# A helical minibinder against a Flavobacteriales S30EA protein

A glutamate projecting from a loop marked the binding site on the target, the sigma 54 modulation protein / S30EA ribosomal protein from Flavobacteriales. Beside it lay a helix bearing another glutamate, a methionine and a pair of tyrosines.

Target sequence: MEILINTDHNVESSEEMIAYYKSEIQDDFERFNEHLTRIEVKISDENGEKFSERDKKCVMEARLKGMQPFVVTSHEDTVKKAVKDASNKLKKSLDSTMGRLSDH

Starting binder sequence: SFRRRLRTQARRFERFLRQSFGADEAREAIRAARRLRRALGDGAADLDSDDFRRAYRGFLREQRDYFA

The two are predicted to dock like this:
Amino acid sequence: MEILINTDHNVESSEEMIAYYKSEIQDDFERFNEHLTRIEVKISDENGEKFSERDKKCVMEARLKGMQPFVVTSHEDTVKKAVKDASNKLKKSLDSTMGRLSDH
Amino acid sequence: SFRRRLRTQARRFERFLRQSFGADEAREAIRAARRLRRALGDGAADLDSDDFRRAYRGFLREQRDYFA
């Protein structure tokens, strides 16, 4: 699968930092690799719009072979937590979908 | 320049740590980045001093722990 990560201007980004999150996501979704074509991740910092402690936002989209994509959103106080929560939500949807496909 | 690039690298690494992990979880790595920035000063740092070498090695170790 292909993993695409984008950040807004409020989130620190470099090749090393992007590679860090790509590696984490690659490992986390490895068991779905044959069903996924792409995981697209958008990370933003909503600081200045809210004075909430959960100002890191992660939008994660999984595109499957021949199926409608899944999109989830997470808000947490760090990027790592936001990515992990979004990943867990997305995996729950993928597990449900894979269970339906294999119920034959 | 090396000093300017290294100061920028340390600043960006600290910001990444705060955003990604938070100040508590990444406390030692953030301290290492800050020590290196202090050792670099305004660009007149003695790169052969024990203080700089220790700060530099500590910073590189923390970067390796997070990016390796």

All structures here were models, and each effect on binding was predicted from them rather than measured.

The 68-residue binder initially engaged mainly through helix 1. Its Arg12 and Arg15 formed salt bridges with the loop glutamate, target Glu12, while its Phe16, Gln19, Ser20 and Phe21 covered the neighboring surface. Phe67, on binder helix 3, rested against target Glu16 and Met17. Each design was made from the current lead, the best sequence up to that point. Mutations always refer to the binder.

## Helix 3 away from the target

D51R left predicted affinity about the same and was not kept. Neither aspartate nor arginine touched the target steadily here, which probably explained why reversing the charge mattered little, although binder Phe16 lost its packing against target Tyr20.

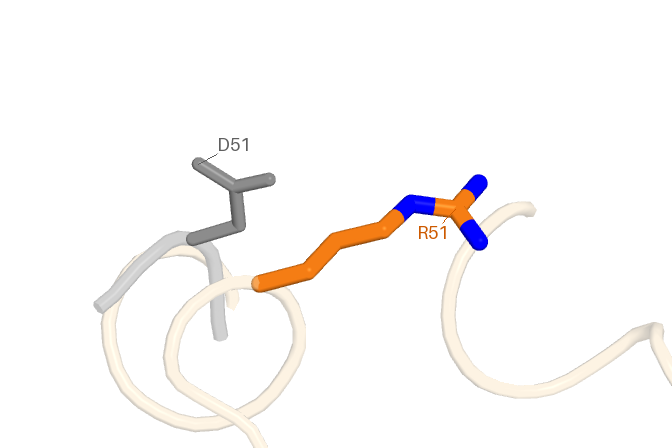
D51R, with the old side chain gray and the new one orange; target residues, blue in other close-ups, were too distant to draw. Here and below, any dashes link polar atoms that lie close in one sampled model; the description keeps to bonds found in a majority of the models.

## Helix 1 and its neighbors

The design with R12A and F13L was predicted to bind far worse. It could not be placed reliably on the target, so its contacts were unknown. Alanine could not reproduce the salt bridge from binder Arg12 to target Glu12, while binder Phe13, which only grazed target Met17, may have supported the fold. Either mutation could have been responsible.

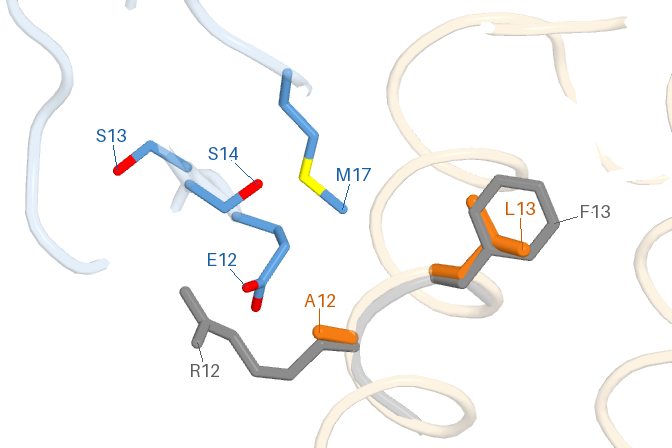
R12A and F13L beside target Glu12, Ser13, Ser14 and Met17.

Together, F21I and F67P were computed to be highly unfavorable, and the binding mode became uncertain. Binder Phe21 had lain against target Tyr20 and Lys80, and Phe67 against target Glu16 and Met17. Both rings were removed, and proline may also have distorted the end of helix 3, but these effects could not be separated.

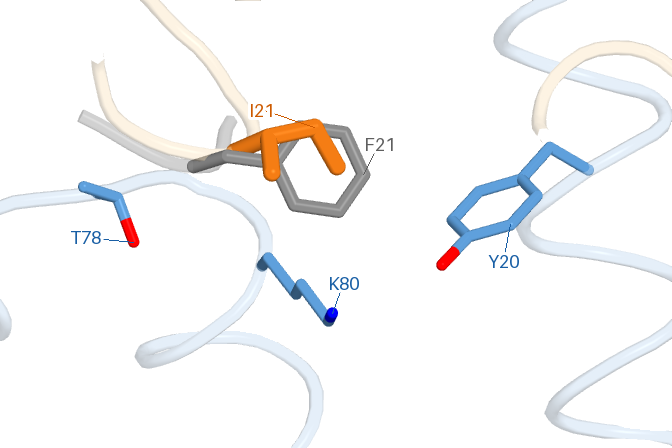
F21I with target Tyr20, Thr78 and Lys80.

With S20L alone, predicted affinity was far lower, and no dependable complex emerged. Binder Ser20 had hydrogen-bonded to target Tyr21, while its backbone bonded to target Thr78 and the backbone of Lys80. Such a close approach probably suited a small polar residue, whereas leucine added bulk and lacked the hydroxyl.

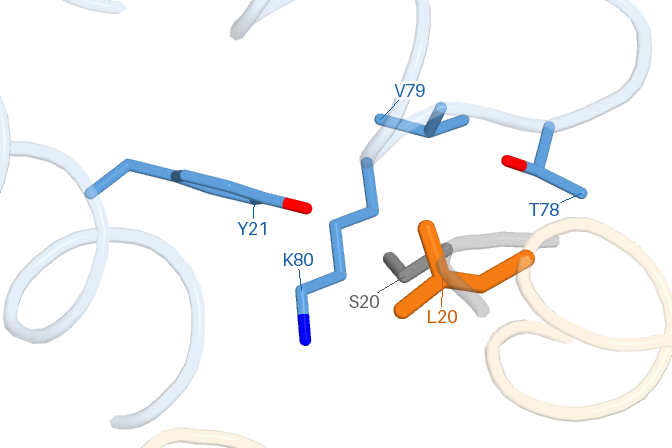
S20L among target Tyr21, Thr78, Val79 and Lys80.

The design combining F21Y and E25Q was far inferior by the score and had no well-defined position on the target. Tyrosine added a hydroxyl to the ring that had met target Tyr20 and Lys80. Glutamine neutralized Glu25 on binder helix 2, which had brushed that lysine. Poorer packing and weaker charge attraction were both plausible causes.

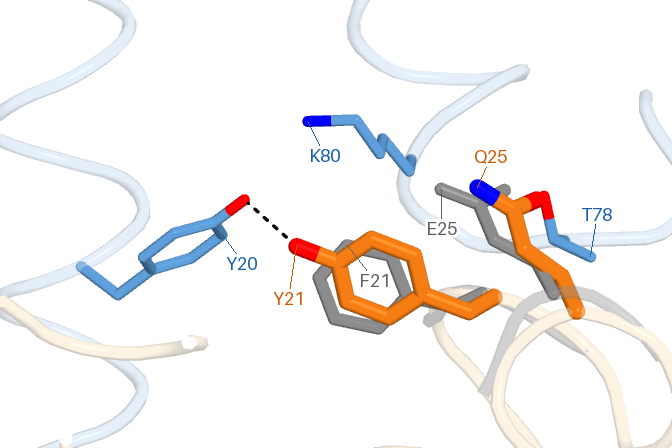
F21Y and E25Q near target Tyr20, Thr78 and Lys80.

Q19W with E25D was also predicted to bind much worse, leaving no trustworthy contacts to inspect. Binder Gln19 had hydrogen-bonded to the backbone of target Asn10 and Glu12, packed against target Val11 and Lys56, and paired its own backbone with that of target Val79. Tryptophan probably fitted this polar niche poorly, though shortening binder Glu25 may have contributed.

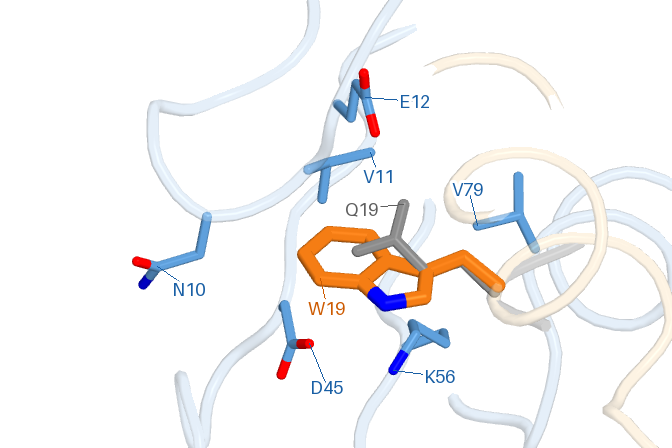
Q19W surrounded by target Asn10, Val11, Glu12, Asp45, Lys56 and Val79.

## The rim at target Tyr20

Y66F was computed to be unfavorable. Both rings at this helix 3 position only skimmed target Tyr20, so the contacts did not explain the cost of removing the hydroxyl.

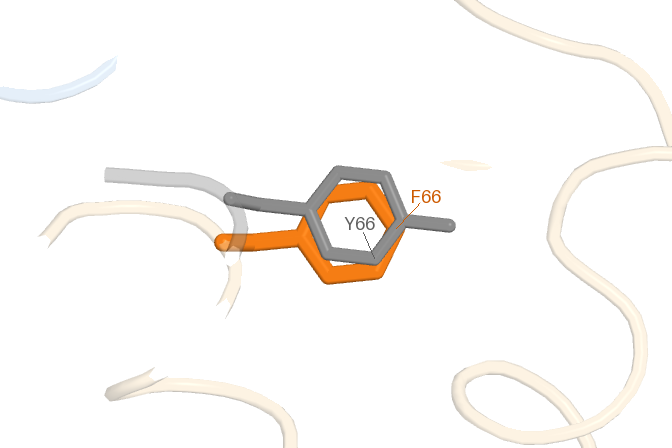
Y66F, with no target residue near enough to draw.

## The target loop backbone

Predicted affinity was far lower for R12Y with Q19E, and the binder's placement was unresolved. Tyrosine removed the charge that had paired with target Glu12. Glutamate lacked the amide with which binder Gln19 could donate hydrogen bonds to the loop, and it added negative charge near an acidic residue. Either change might have caused the loss. The starting design remained the current lead.

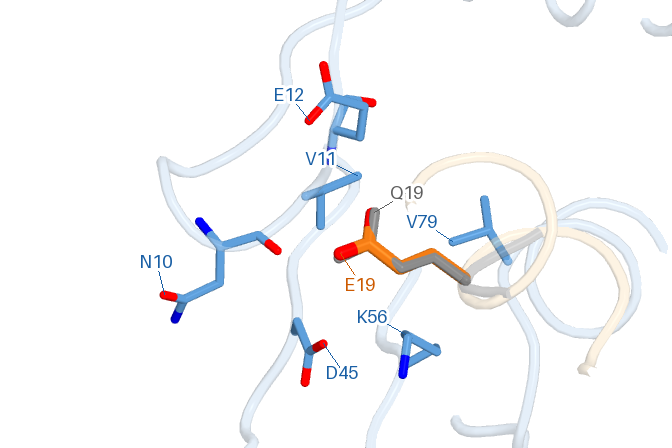
Q19E laid onto the earlier design's pose, with target Asn10, Val11, Glu12, Asp45, Lys56 and Val79.

## Helix 3 opposite target Glu16

The F67Y design was predicted to bind better and became the current lead. Tyrosine kept the packing against target Glu16 but gave up Met17, and its more polar ring may have suited this charged edge. Helix 1 contacts also shifted: binder Arg12 reached target Ser14, binder Arg15 hydrogen-bonded to the backbone of target His9, and binder Phe16 left target Glu12. The gain may therefore have been partly indirect.

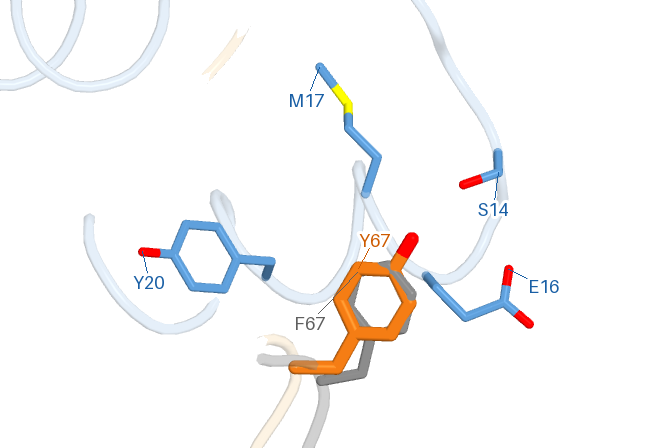
F67Y with target Ser14, Glu16, Met17 and Tyr20.

Adding Q63R was computed to be favorable, and it joined F67Y in the current lead. Binder Gln63 had made no lasting target contact, whereas arginine packed against target Glu16 and formed a salt bridge with it. Its length and positive charge probably let an unused position join the interface.

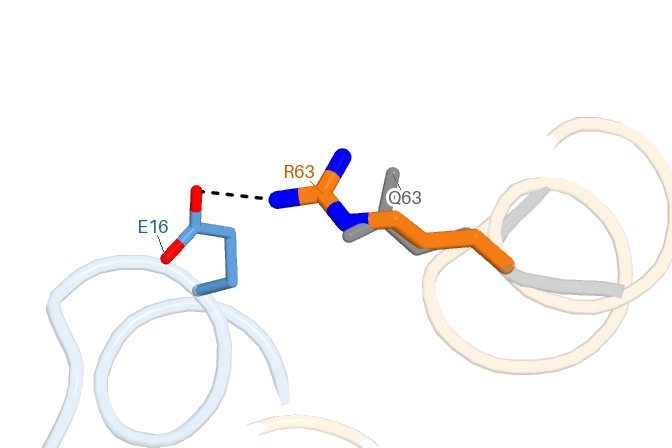
Q63R facing target Glu16.

## Around target Glu12, Met17 and Tyr20

R15S made little difference to predicted affinity, and the current lead stood. Binder Arg15 had bonded to the backbone of target His9 and Asn10 and formed a salt bridge with Glu12; serine simply hydrogen-bonded to Glu12. Binder Arg12 also let go of target Glu12 and Ser14. Binder Arg11 formed a new salt bridge with that glutamate, which may have offset the losses.

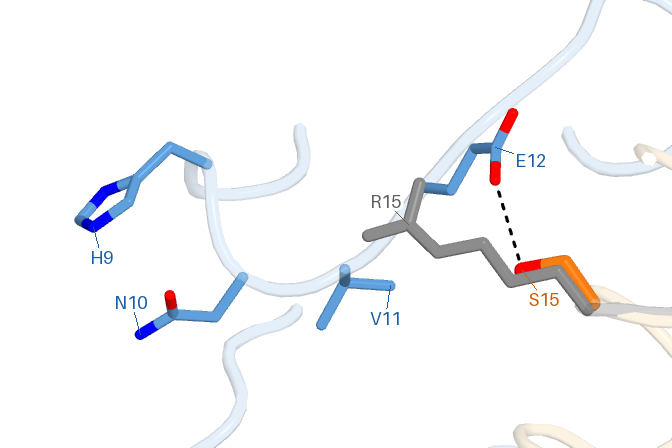
R15S beside target His9, Asn10, Val11 and Glu12.

R15W with F16Y was far inferior by the score and yielded no reliable complex. Tryptophan could not replace binder Arg15's salt bridge to the loop, and tyrosine put a hydroxyl on the ring that had packed against target Met17 and Tyr20. Crowding or a buried polar group could have been the cause, but neither mutation was tested alone.

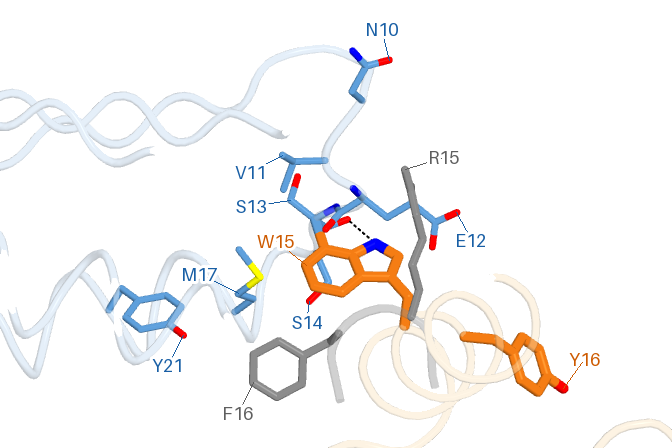
R15W and F16Y with target Asn10, Val11, Glu12, Ser13, Ser14, Met17 and Tyr21.

Y66M was computed to be strongly unfavorable. Methionine, like tyrosine, made only glancing contact with target Tyr20, and binder Arg63 lost its packing against target Glu16. That hardly accounted for so large a drop. Taken with Y66F, it suggested that both the ring and the hydroxyl mattered, perhaps by holding helix 3 in place.

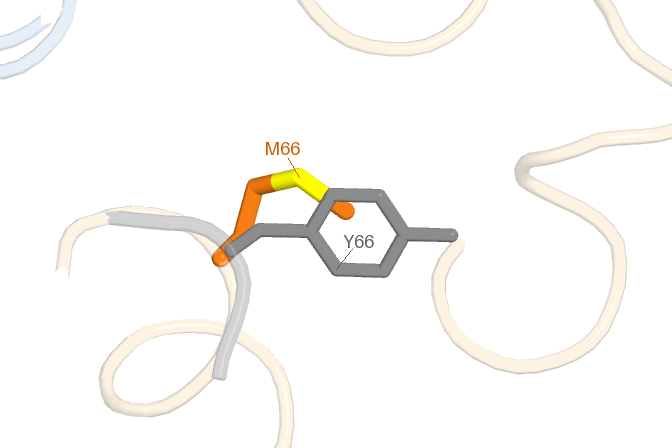
Y66M, with no target residue within drawing distance.

The design with R12Q and R31A was predicted to bind about as well as the current lead and was not adopted. Binder Gln12 still packed against target Glu12 and Ser14 but lacked arginine's salt bridge. Position 31 on binder helix 2 had no steady target contact before or after. The salt bridge thus appeared dispensable, unless R31A masked its loss.

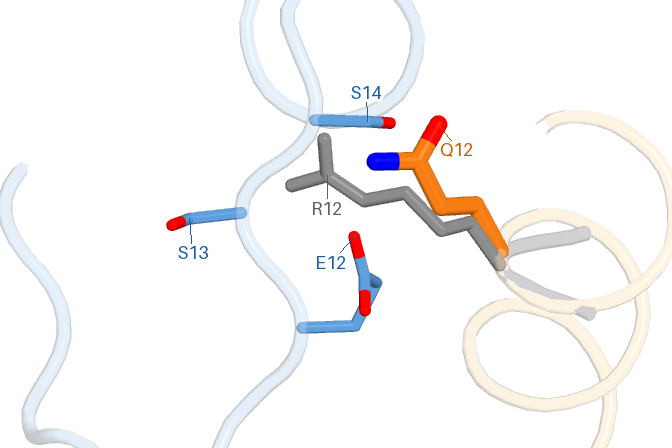
R12Q next to target Glu12, Ser13 and Ser14.

E14D was computed to be roughly neutral, leaving the current lead in place. The mutation preserved the charge at a helix 1 position where neither side chain engaged the target consistently.

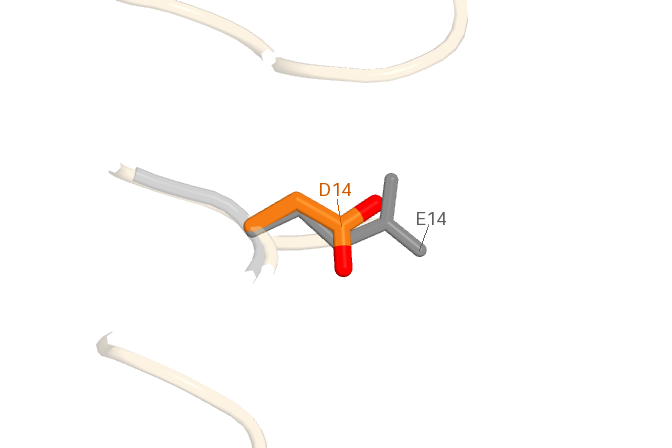
E14D, with no target residue close enough to appear.

With R12Q and R15S together, predicted affinity was higher, and this design became the current lead. Both arginines had formed salt bridges with target Glu12. Now binder Ser15 hydrogen-bonded to it, binder Arg11 supplied the salt bridge, and binder Gln12 packed against target Ser14. Binder Gln19 lost its contacts with target Asn10 and Lys56, and binder Arg63 lost its packing against target Glu16, so the contacts alone did not explain the gain. Neither mutation had helped in its earlier design; together they may have relieved crowding and repulsion among neighboring arginines.

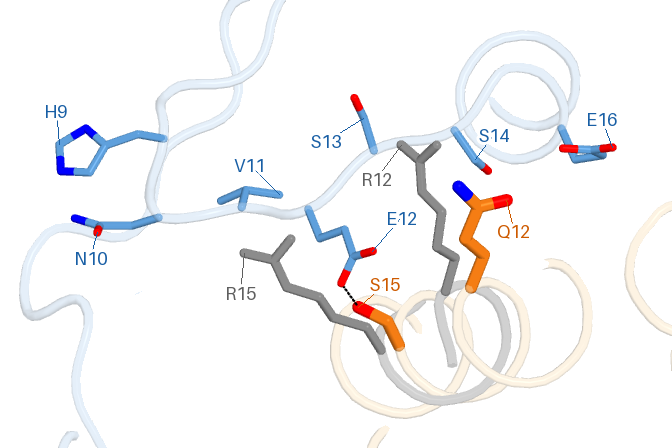
R12Q and R15S along target His9 through Ser14, with Glu16 also drawn.

## The interface as a whole

The best design carried R12Q, R15S, Q63R and F67Y. It was predicted to bind far better than the starting design, and its interface was modeled with confidence.

Final binder sequence: SFRRRLRTQARQFESFLRQSFGADEAREAIRAARRLRRALGDGAADLDSDDFRRAYRGFLRERRDYYA

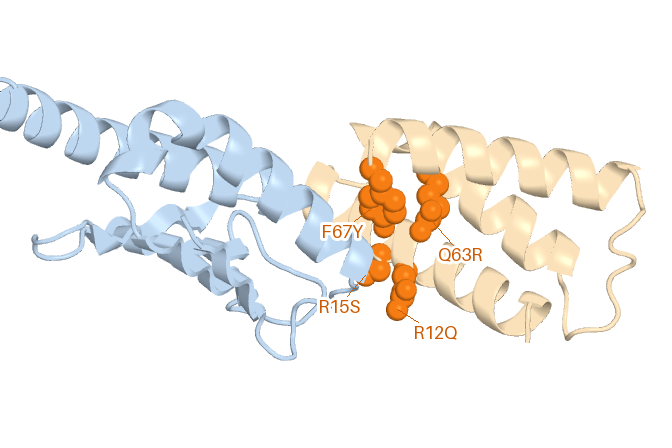
The whole final complex, with the target pale blue, the binder pale orange and the side chains that differ from the start as orange spheres.

The predictions favored keeping the center of the interface, binder Phe16, Gln19, Ser20 and Phe21. The phenyl rings covered target Met17, Tyr20 and Lys80, the glutamine bonded to the loop backbone, and the serine bonded to target Tyr21 where the two backbones met. Only Ser20 was tested alone, so the case for the others rested on paired mutations.

Around this center, the models favored an arginine for each of the site's glutamates. Target Glu12 paired with binder Arg11, accompanied by neutral polar residues at binder positions 12 and 15. Target Glu16 paired with binder Arg63, with Tyr67 packed alongside. Binder Tyr66 was preferred despite its slight contact.

The predictions argued against replacing that tyrosine or putting a bulky hydrophobic residue at binder position 20. Less certainly, they disfavored large aromatics at binder positions 12, 15 and 19, an acid at 19, added hydroxyls at 16 and 21, and proline at 67.